Designing a nanobody against a CENP-V/GFA domain protein

The target is a CENP-V/GFA domain-containing protein from Pseudomonadota, possibly a single domain of it.

Target sequence: MNMYTGSCLCGGVAFEIDGELEPIQVCHCQQCRKAQGTALVTNIPVETTQLRWVRGEDLLKGYESTPGKQRVFCRECGSPVLSRLESLPGVVRIRAGLLNEALVTRPAFHFYVDSACNWWSIDDDLPQYPAGRS

Starting nanobody: DVQLQASGGGSVQAGGSLRLSCVASQNDSPPYVMGWYRQVPGSQRERVALIIDTRTEYAGSVEGRFTISRDNAKNSIYLQMNNLKPEDSAVYYCRAIYDFFYWGQGTQVTVSS

Here is the predicted structure of the unmutated complex.
């Protein structure tokens, strides 16, 4: 049985994910880059039935970056935690950097690479997709 | 929407073989990742095999016995299961991963001793 734990920078938000983790998705979209201040974001899609808030769910704040899409972060320390779509209420995309344990899962692909910044290069041989697929 | 149609389950004796198939409905682009999972009642769903472009990954319990493959022309994946054991009995599900993910309907595999 696999169990993973995660927390924000200040530790006020903490969660558990029960079960195996899906492959990591590497997003290069401009909203991800702005929301996190990074060249890319590493996300893991997680079913909400796998996810349990251990503490600090009341510290989470959402920003609706486009209609129906929320970017959720800890309002105390600013750590981005997850994003979700209203159209897919059973799934969230967790920020992989918050996980505490060594991971078995790995990055699987890059998407939204047409929006990638010009100062950081992809240097792996993973598939690259210009936009999203849904 | 993506529609997944899984088939090929059934009953076999230990040591036998089965081939599962999963066909995704047509859309403008193929999924990033496809895979097979299985579930025994009362247990969590277990990842069995993944295919990411041309790379494959397997659960340790099936490595060397199961082979996942992909036919992009038919938008299909397959799971060839050889040397089946009673422990392989489960409902098998296929999965397609896009920005989010989709499940297929399960197909029952029963391996008798």
């Amino acid at each position: 049985m696999n169990m993973y734990t995660g927390s924000c920078l200040c530790g006020g938000v903490a969660f558990e994910i029960d079960g195996e983790l899906e492959p990591i998705q590497v997003c290069h979209c401009q909203q991800c880059r702005k929301a996190q201040g990074t060249a890319l974001v590493t996300n893991i899609p997680v079913e909400t039935t796998q996810l349990r808030w251990v503490r600090g769910e009341d510290l989470l704040k959402g920003y609706e970056s486009t209609p129906g899409k929320q970017r959720v972060f800890c309002r105390e320390c600013g750590s981005p935690v997850l994003s979700r779509l209203e159209s897919l209420p059973g799934v969230v995309r967790i920020r992989a950097g918050l996980l505490n344990e060594a991971l078995v899962t790995r990055p699987a692909f890059h998407f939204y690479v047409d929006s990638a910044c010009n100062w950081w290069s992809i240097d792996d041989d993973l598939p690259q997709y210009p936009a999203g697929r849904s | 929407d993506v529609q997944l149609q899984a088939s090929g389950g059934g009953s076999v004796q230990a040591g036998g073989s089965l081939r599962l198939s999963c066909v995704a409905s047509q859309n403008d682009s193929p999924p990033y990742v496809m895979g097979w999972y299985r579930q025994v009642p009362g247990s969590q769903r277990e990842r069995v095999a993944l295919i990411i472009d041309t790379r494959t990954e397997y659960a340790g319990s099936v490595e060397g016995r199961f082979t996942i493959s992909r036919d992009n022309a038919k938008n299909s994946i397959y799971l060839q299961m050889n040397n089946l054991k009673p422990e392989d009995s489960a409902v098998y599900y296929c999965r397609a991963i896009y920005d989010f993910f989709y499940w297929g309907q399960g197909t029952q595999v029963t391996v008798s001793s």

The site spans the target's E20–P23 loop, strand residues including Q25, P45, V91 and R93, the aromatic residues F109, F111 and Y112, and the tail ending in R133 and S134. All structures and binding effects here are computed, not measured. Numbering is sequential along each chain. Mutations are always in the binder, and each variant is built from and compared with the baseline, the best design so far.

1. Problem: Y32 in CDR1 rests against target F109, F111, Y129 and R133 and hydrogen-bonds to the R133 backbone. What is the expected affinity change for Y32F? Solution: None to speak of. F32 keeps the aromatic contacts and meets target G132, while it and binder P30 lose their hold on R133. The ring probably matters more than the hydroxyl. The baseline stays.

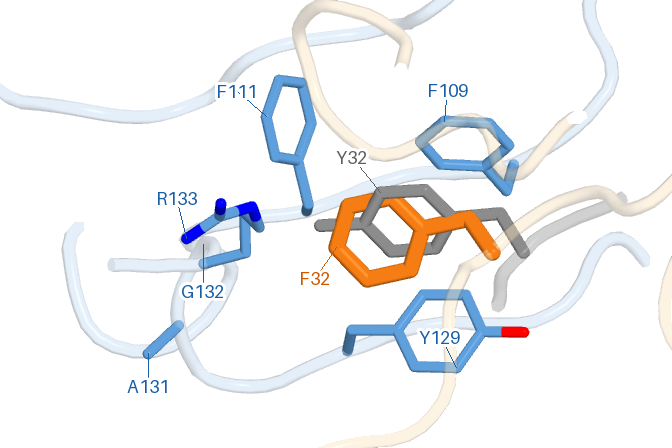
Y32F, with the old side chain gray and the new one orange, beside target F109, F111, Y129 and R133 in blue. The close-ups each come from a single predicted structure, whose polar contacts are dashed; only those that persist from model to model count as bonds in the text.

2. Problem: D53 in CDR2 touches target P127. Is the D53Q variant predicted to bind more tightly than the baseline? Solution: No, about as tightly, so D53 stays. Glutamine also reaches P127, suggesting that the negative charge is dispensable.

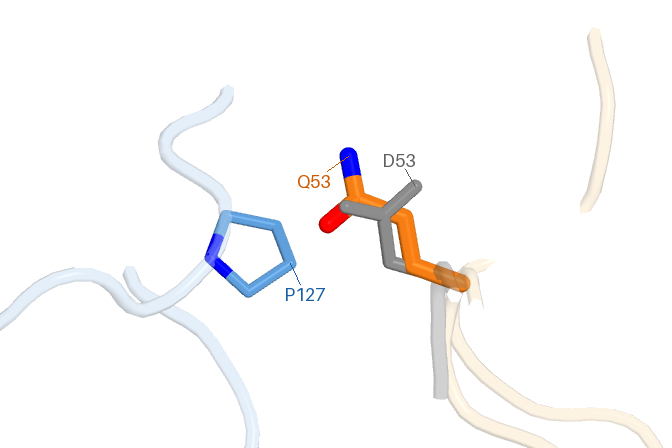
D53Q beside target P127.

3. Problem: I52 in CDR2 contacts target A108. Say whether I52V raises predicted binding. Solution: It doesn't; binding is flat, and I52 stays. Valine touches target A108 and P127, so a smaller branched side chain seems adequate.

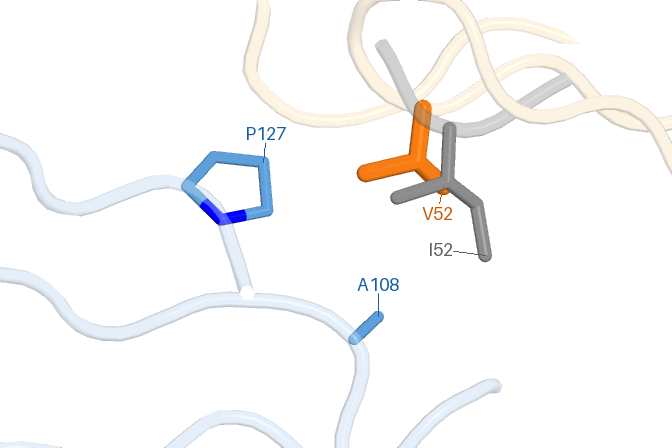
I52V beside target A108 and P127.

4. Problem: I52 meets target A108, and R55 in CDR2 forms a salt bridge and hydrogen bond with target D125. Y98 in CDR3 lies against target R133 and S134, its backbone bonding to Q25. What is the expected affinity change for I52M/R55S/Y98E? Solution: A large decrease, and the baseline stands. No reliable binding arrangement emerges. Losing the ring at 98 may contribute, but the mutations cannot be judged separately.

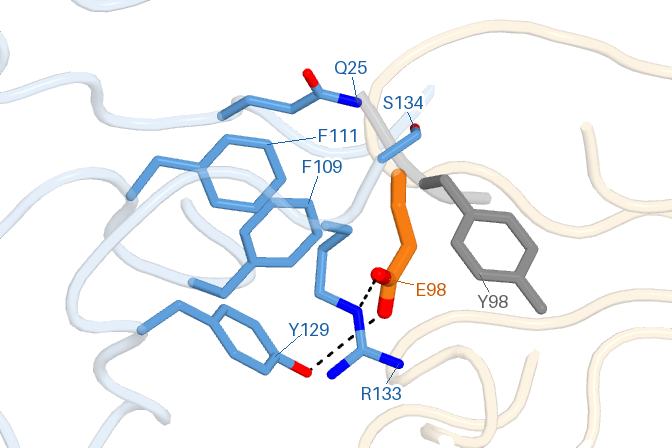
Y98E with target Q25, R133 and S134.

5. Problem: D53 touches target P127, and Y98 the target's tail. D99 in CDR3 hydrogen-bonds with target Q25, R93, Y112 and R133 and contacts F111 and G132. Is D53V/Y98Q/D99Q predicted to bind more tightly than the baseline? Solution: No, far less tightly, so it is dropped. The binder's placement is uncertain. Disruption of the CDR3 bonding network is a plausible cause, though no single mutation can be blamed.

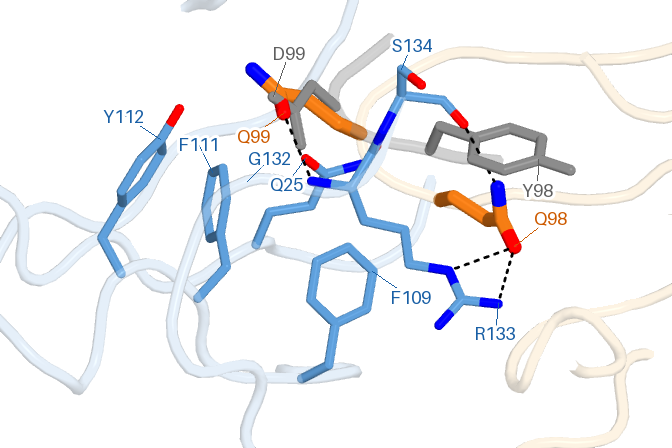
Y98Q/D99Q with target Q25, F111, Y112 and R133.

6. Problem: R55 pairs with the charge of target D125 and bonds to its backbone. Say whether R55L raises predicted binding. Solution: It doesn't; binding is flat, and R55 stays. Leucine makes no lasting contact with the target, which suggests that the salt bridge adds little.

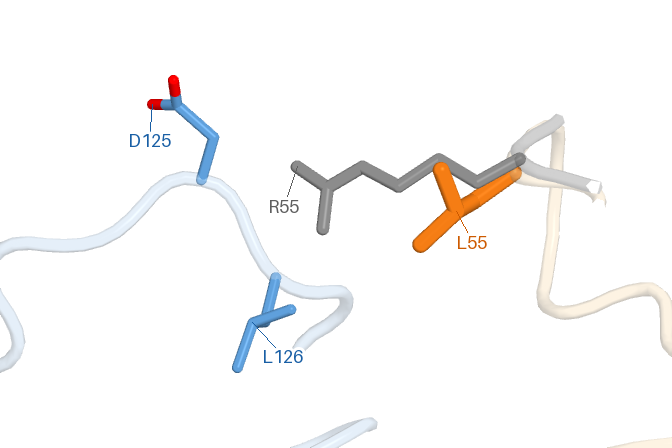
R55L near target D125 and L126.

7. Problem: Y32 meets the target's aromatic patch and Y98 its tail, while F101 in CDR3 covers target P45, V46, E47 and V91. What is the expected affinity change for Y32G/Y98R/F101H? Solution: A decrease, leaving the baseline in place. The modelled complex is too uncertain to show new contacts. Removing so much nonpolar surface at once may be the cost.

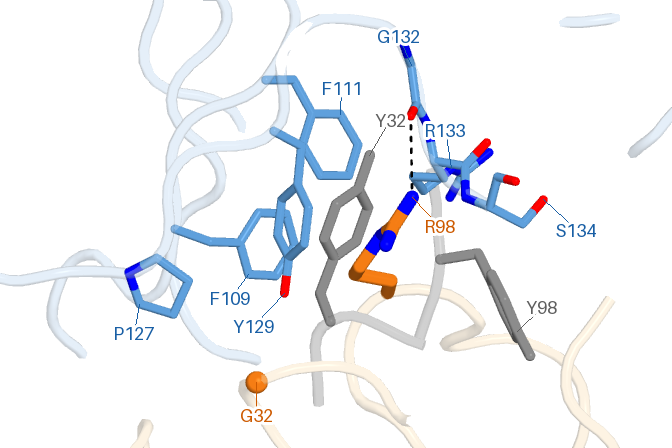
Y32G/Y98R with target F109, F111, Y129 and R133.

8. Problem: F100 in CDR3 sits against target L85, L88, V91 and R93. Is F100G predicted to bind more tightly than the baseline? Solution: Yes, more tightly, and it becomes the baseline. Glycine only grazes target L88 and V91, but the binder gains contacts along the target's tail: the P31 backbone bonds to R133, Y32 meets G132, and D99 meets S134. Binder R55 releases target D125, and binder Y98 releases target Q25. Glycine's flexibility may let the loops settle against the tail.

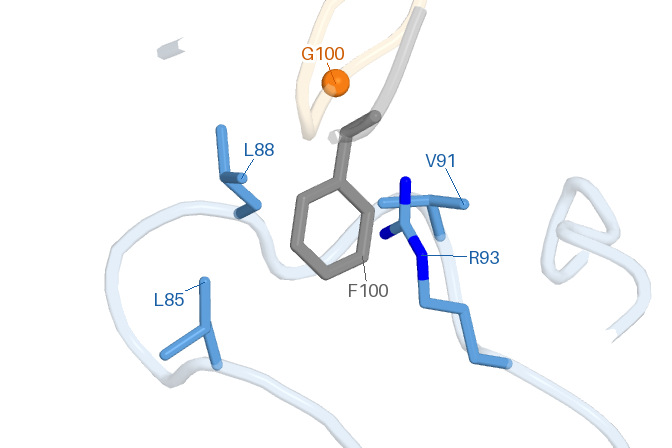
F100G with target L85, L88, V91 and R93.

9. Problem: Y98 now rests on target R133 and S134. Say whether Y98F raises predicted binding. Solution: It doesn't; it lowers it sharply, and Y98 stays. F98 touches only R133, while binder D99 loses its contact with target S134 and its backbone pairing with R133. Binder P31 also loses its bond to R133. With these neighbours, the hydroxyl may help position the tail.

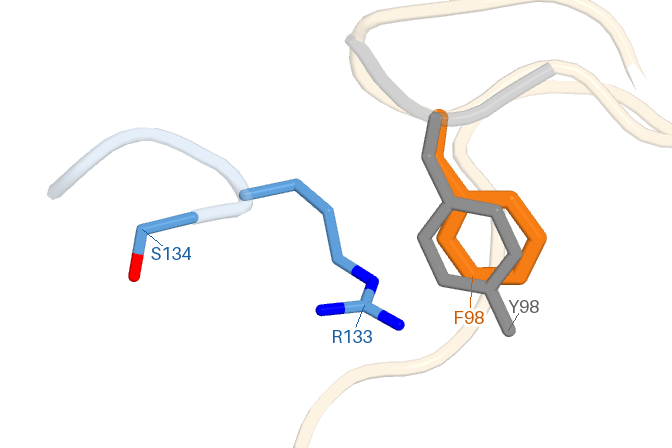
Y98F beside target R133 and S134.

10. Problem: D53 still touches target P127. What is the expected affinity change for D53I? Solution: A decrease, so the baseline holds. Isoleucine keeps that contact, though binder P31 loses its bond to target R133. The local contacts do not explain the result. Since glutamine was tolerated earlier, this position may prefer a polar side chain.

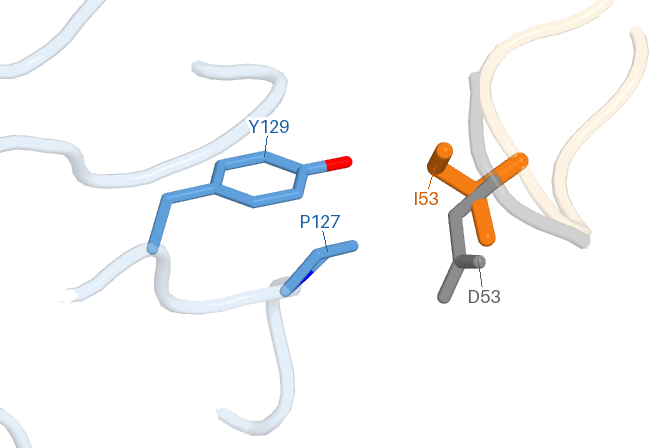
D53I beside target P127 and Y129.

11. Problem: P30 in CDR1 touches target R133 and bonds to it through its backbone. Y32 lies on the target's aromatic patch, and F101 on target P45–E47 and V91. Is P30R/Y32R/F101W predicted to bind more tightly than the baseline? Solution: No, far less tightly, and it is set aside. The binder finds no dependable position. Arginines near target R133 could be repelled, and tryptophan could crowd its site, but neither effect is isolated.

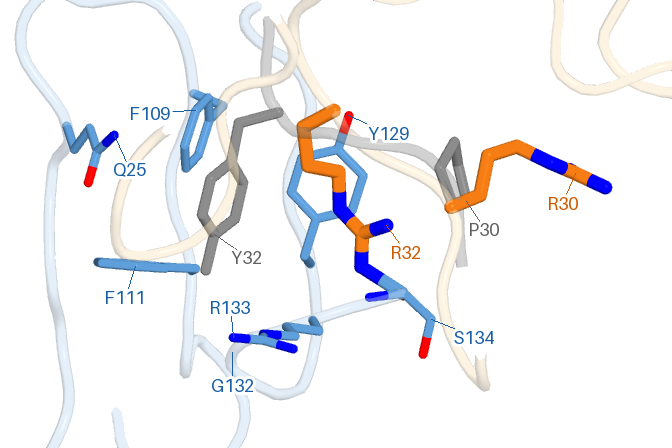
P30R/Y32R with target F109, F111, Y129 and R133.

12. Problem: D99 bonds through its backbone to target R93 and R133 and touches S134. G100 skims target L88 and V91, and F101 covers target P45–E47 and V91. Say whether D99S/G100W/F101I raises predicted binding. Solution: It doesn't; it lowers it, and the baseline remains. S99 bonds to target Q25 and R93 but leaves the tail. W100 spreads over target S83–L85, L88 and V91–R93, and I101 keeps target P45 and V91. The added packing may fail to repay the lost hold on the tail, although the individual effects are unknown.

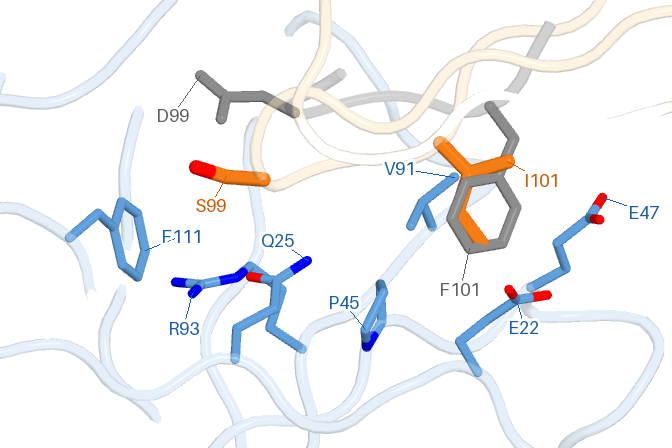
D99S/F101I with target Q25, P45, V91 and R93.

13. Problem: P30 leans on target R133 and forms a backbone hydrogen bond to it. What is the expected affinity change for P30D? Solution: None to speak of, so P30 stays. Aspartate gives up the packing but keeps the bond, suggesting that the proline ring is not essential.

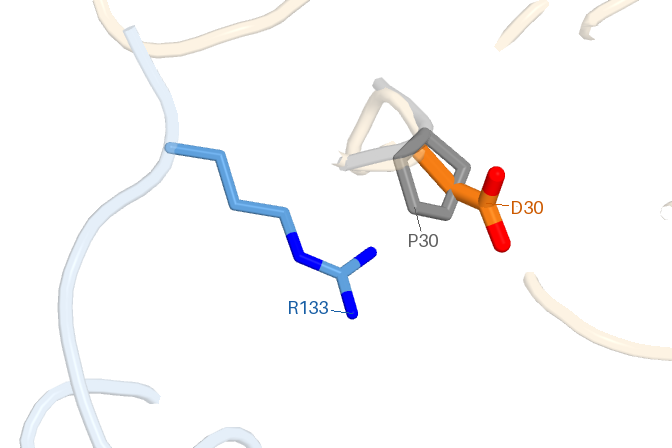
P30D beside target R133.

14. Problem: F101 contacts target P45, V46, E47 and V91. Is F101L predicted to bind more tightly than the baseline? Solution: Yes, more tightly, and F101L joins F100G in the baseline. Leucine retains target P45 and V91, while binder framework residue Q44 gains a bond to the backbone of target N2. A smaller hydrophobic side chain may let the binder seat more comfortably.

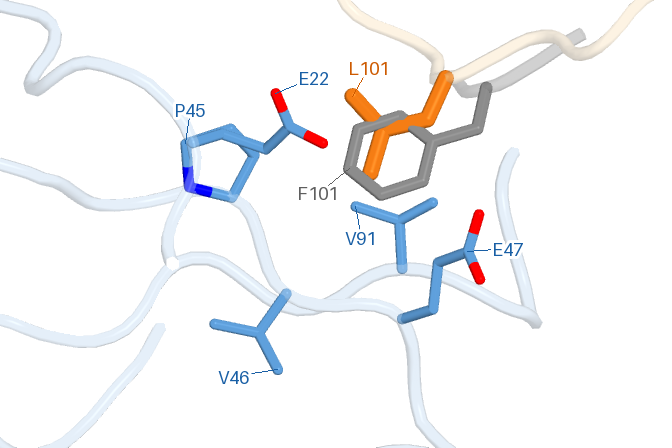
F101L with target P45, V46, E47 and V91.

15. Problem: S29 in CDR1 touches target R133, and Y98 touches target R133 and S134. D99 bonds to target R93 and R133 and lies along G132–S134. Say whether S29Q/Y98F/D99E raises predicted binding. Solution: It does, and all three mutations are kept. Q29 touches target R133, while F98 contacts target R133 and S134 and regains the backbone bond to Q25. E99 keeps its backbone bonds, contacts target R93, F111 and S134, and hydrogen-bonds to Y112. Glutamate's longer reach may help, but the gain belongs to the combination. Y98F alone was strongly unfavorable in an earlier baseline, so its effect seems to depend on its neighbours.

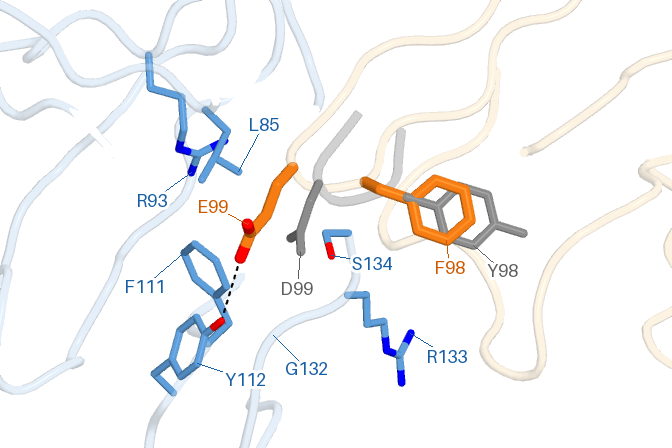
Y98F/D99E with target R93, F111, Y112, R133 and S134.

The best design carries S29Q/Y98F/D99E/F100G/F101L. It is predicted to bind far better than the start, and its interface is modelled with confidence.

Final sequence: DVQLQASGGGSVQAGGSLRLSCVASQNDQPPYVMGWYRQVPGSQRERVALIIDTRTEYAGSVEGRFTISRDNAKNSIYLQMNNLKPEDSAVYYCRAIFEGLYWGQGTQVTVSS

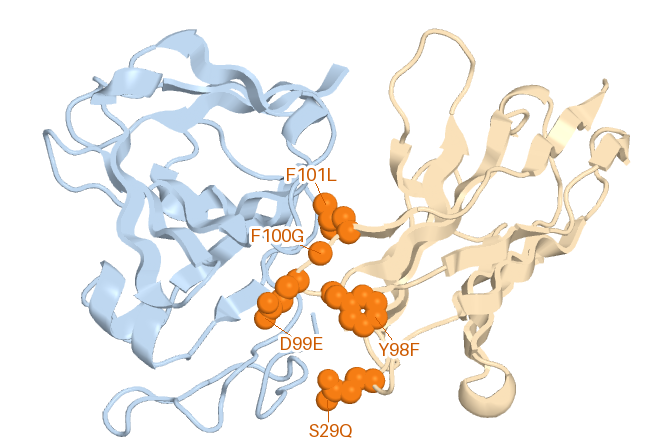
The final complex, with the target pale blue, the binder pale orange, and side chains that differ from the start as orange spheres.

The predictions favor a binder that holds the target's tail with CDR1 and CDR3. They favor an aromatic ring at binder position 32 against target F109, F111 and Y129, another at 98 against target R133 and S134, and an acidic residue at 99 reaching target Y112. Glycine is preferred at 100, and leucine at 101 against target P45 and V91. Binder Y37, R47, R95 and W103 supply polar contacts around target E22 and E47, though none is tested by mutation.

CDR2 appears more tolerant, accepting valine at 52, glutamine at 53 or leucine at 55. The predictions discourage isoleucine at 53, combinations that strip the rings from 32 or 98 or the acid from 99, and Y98F without its accompanying changes. Extra bulk at 100 and 101 brings no predicted benefit in the variants tried, even when it touches more of the target.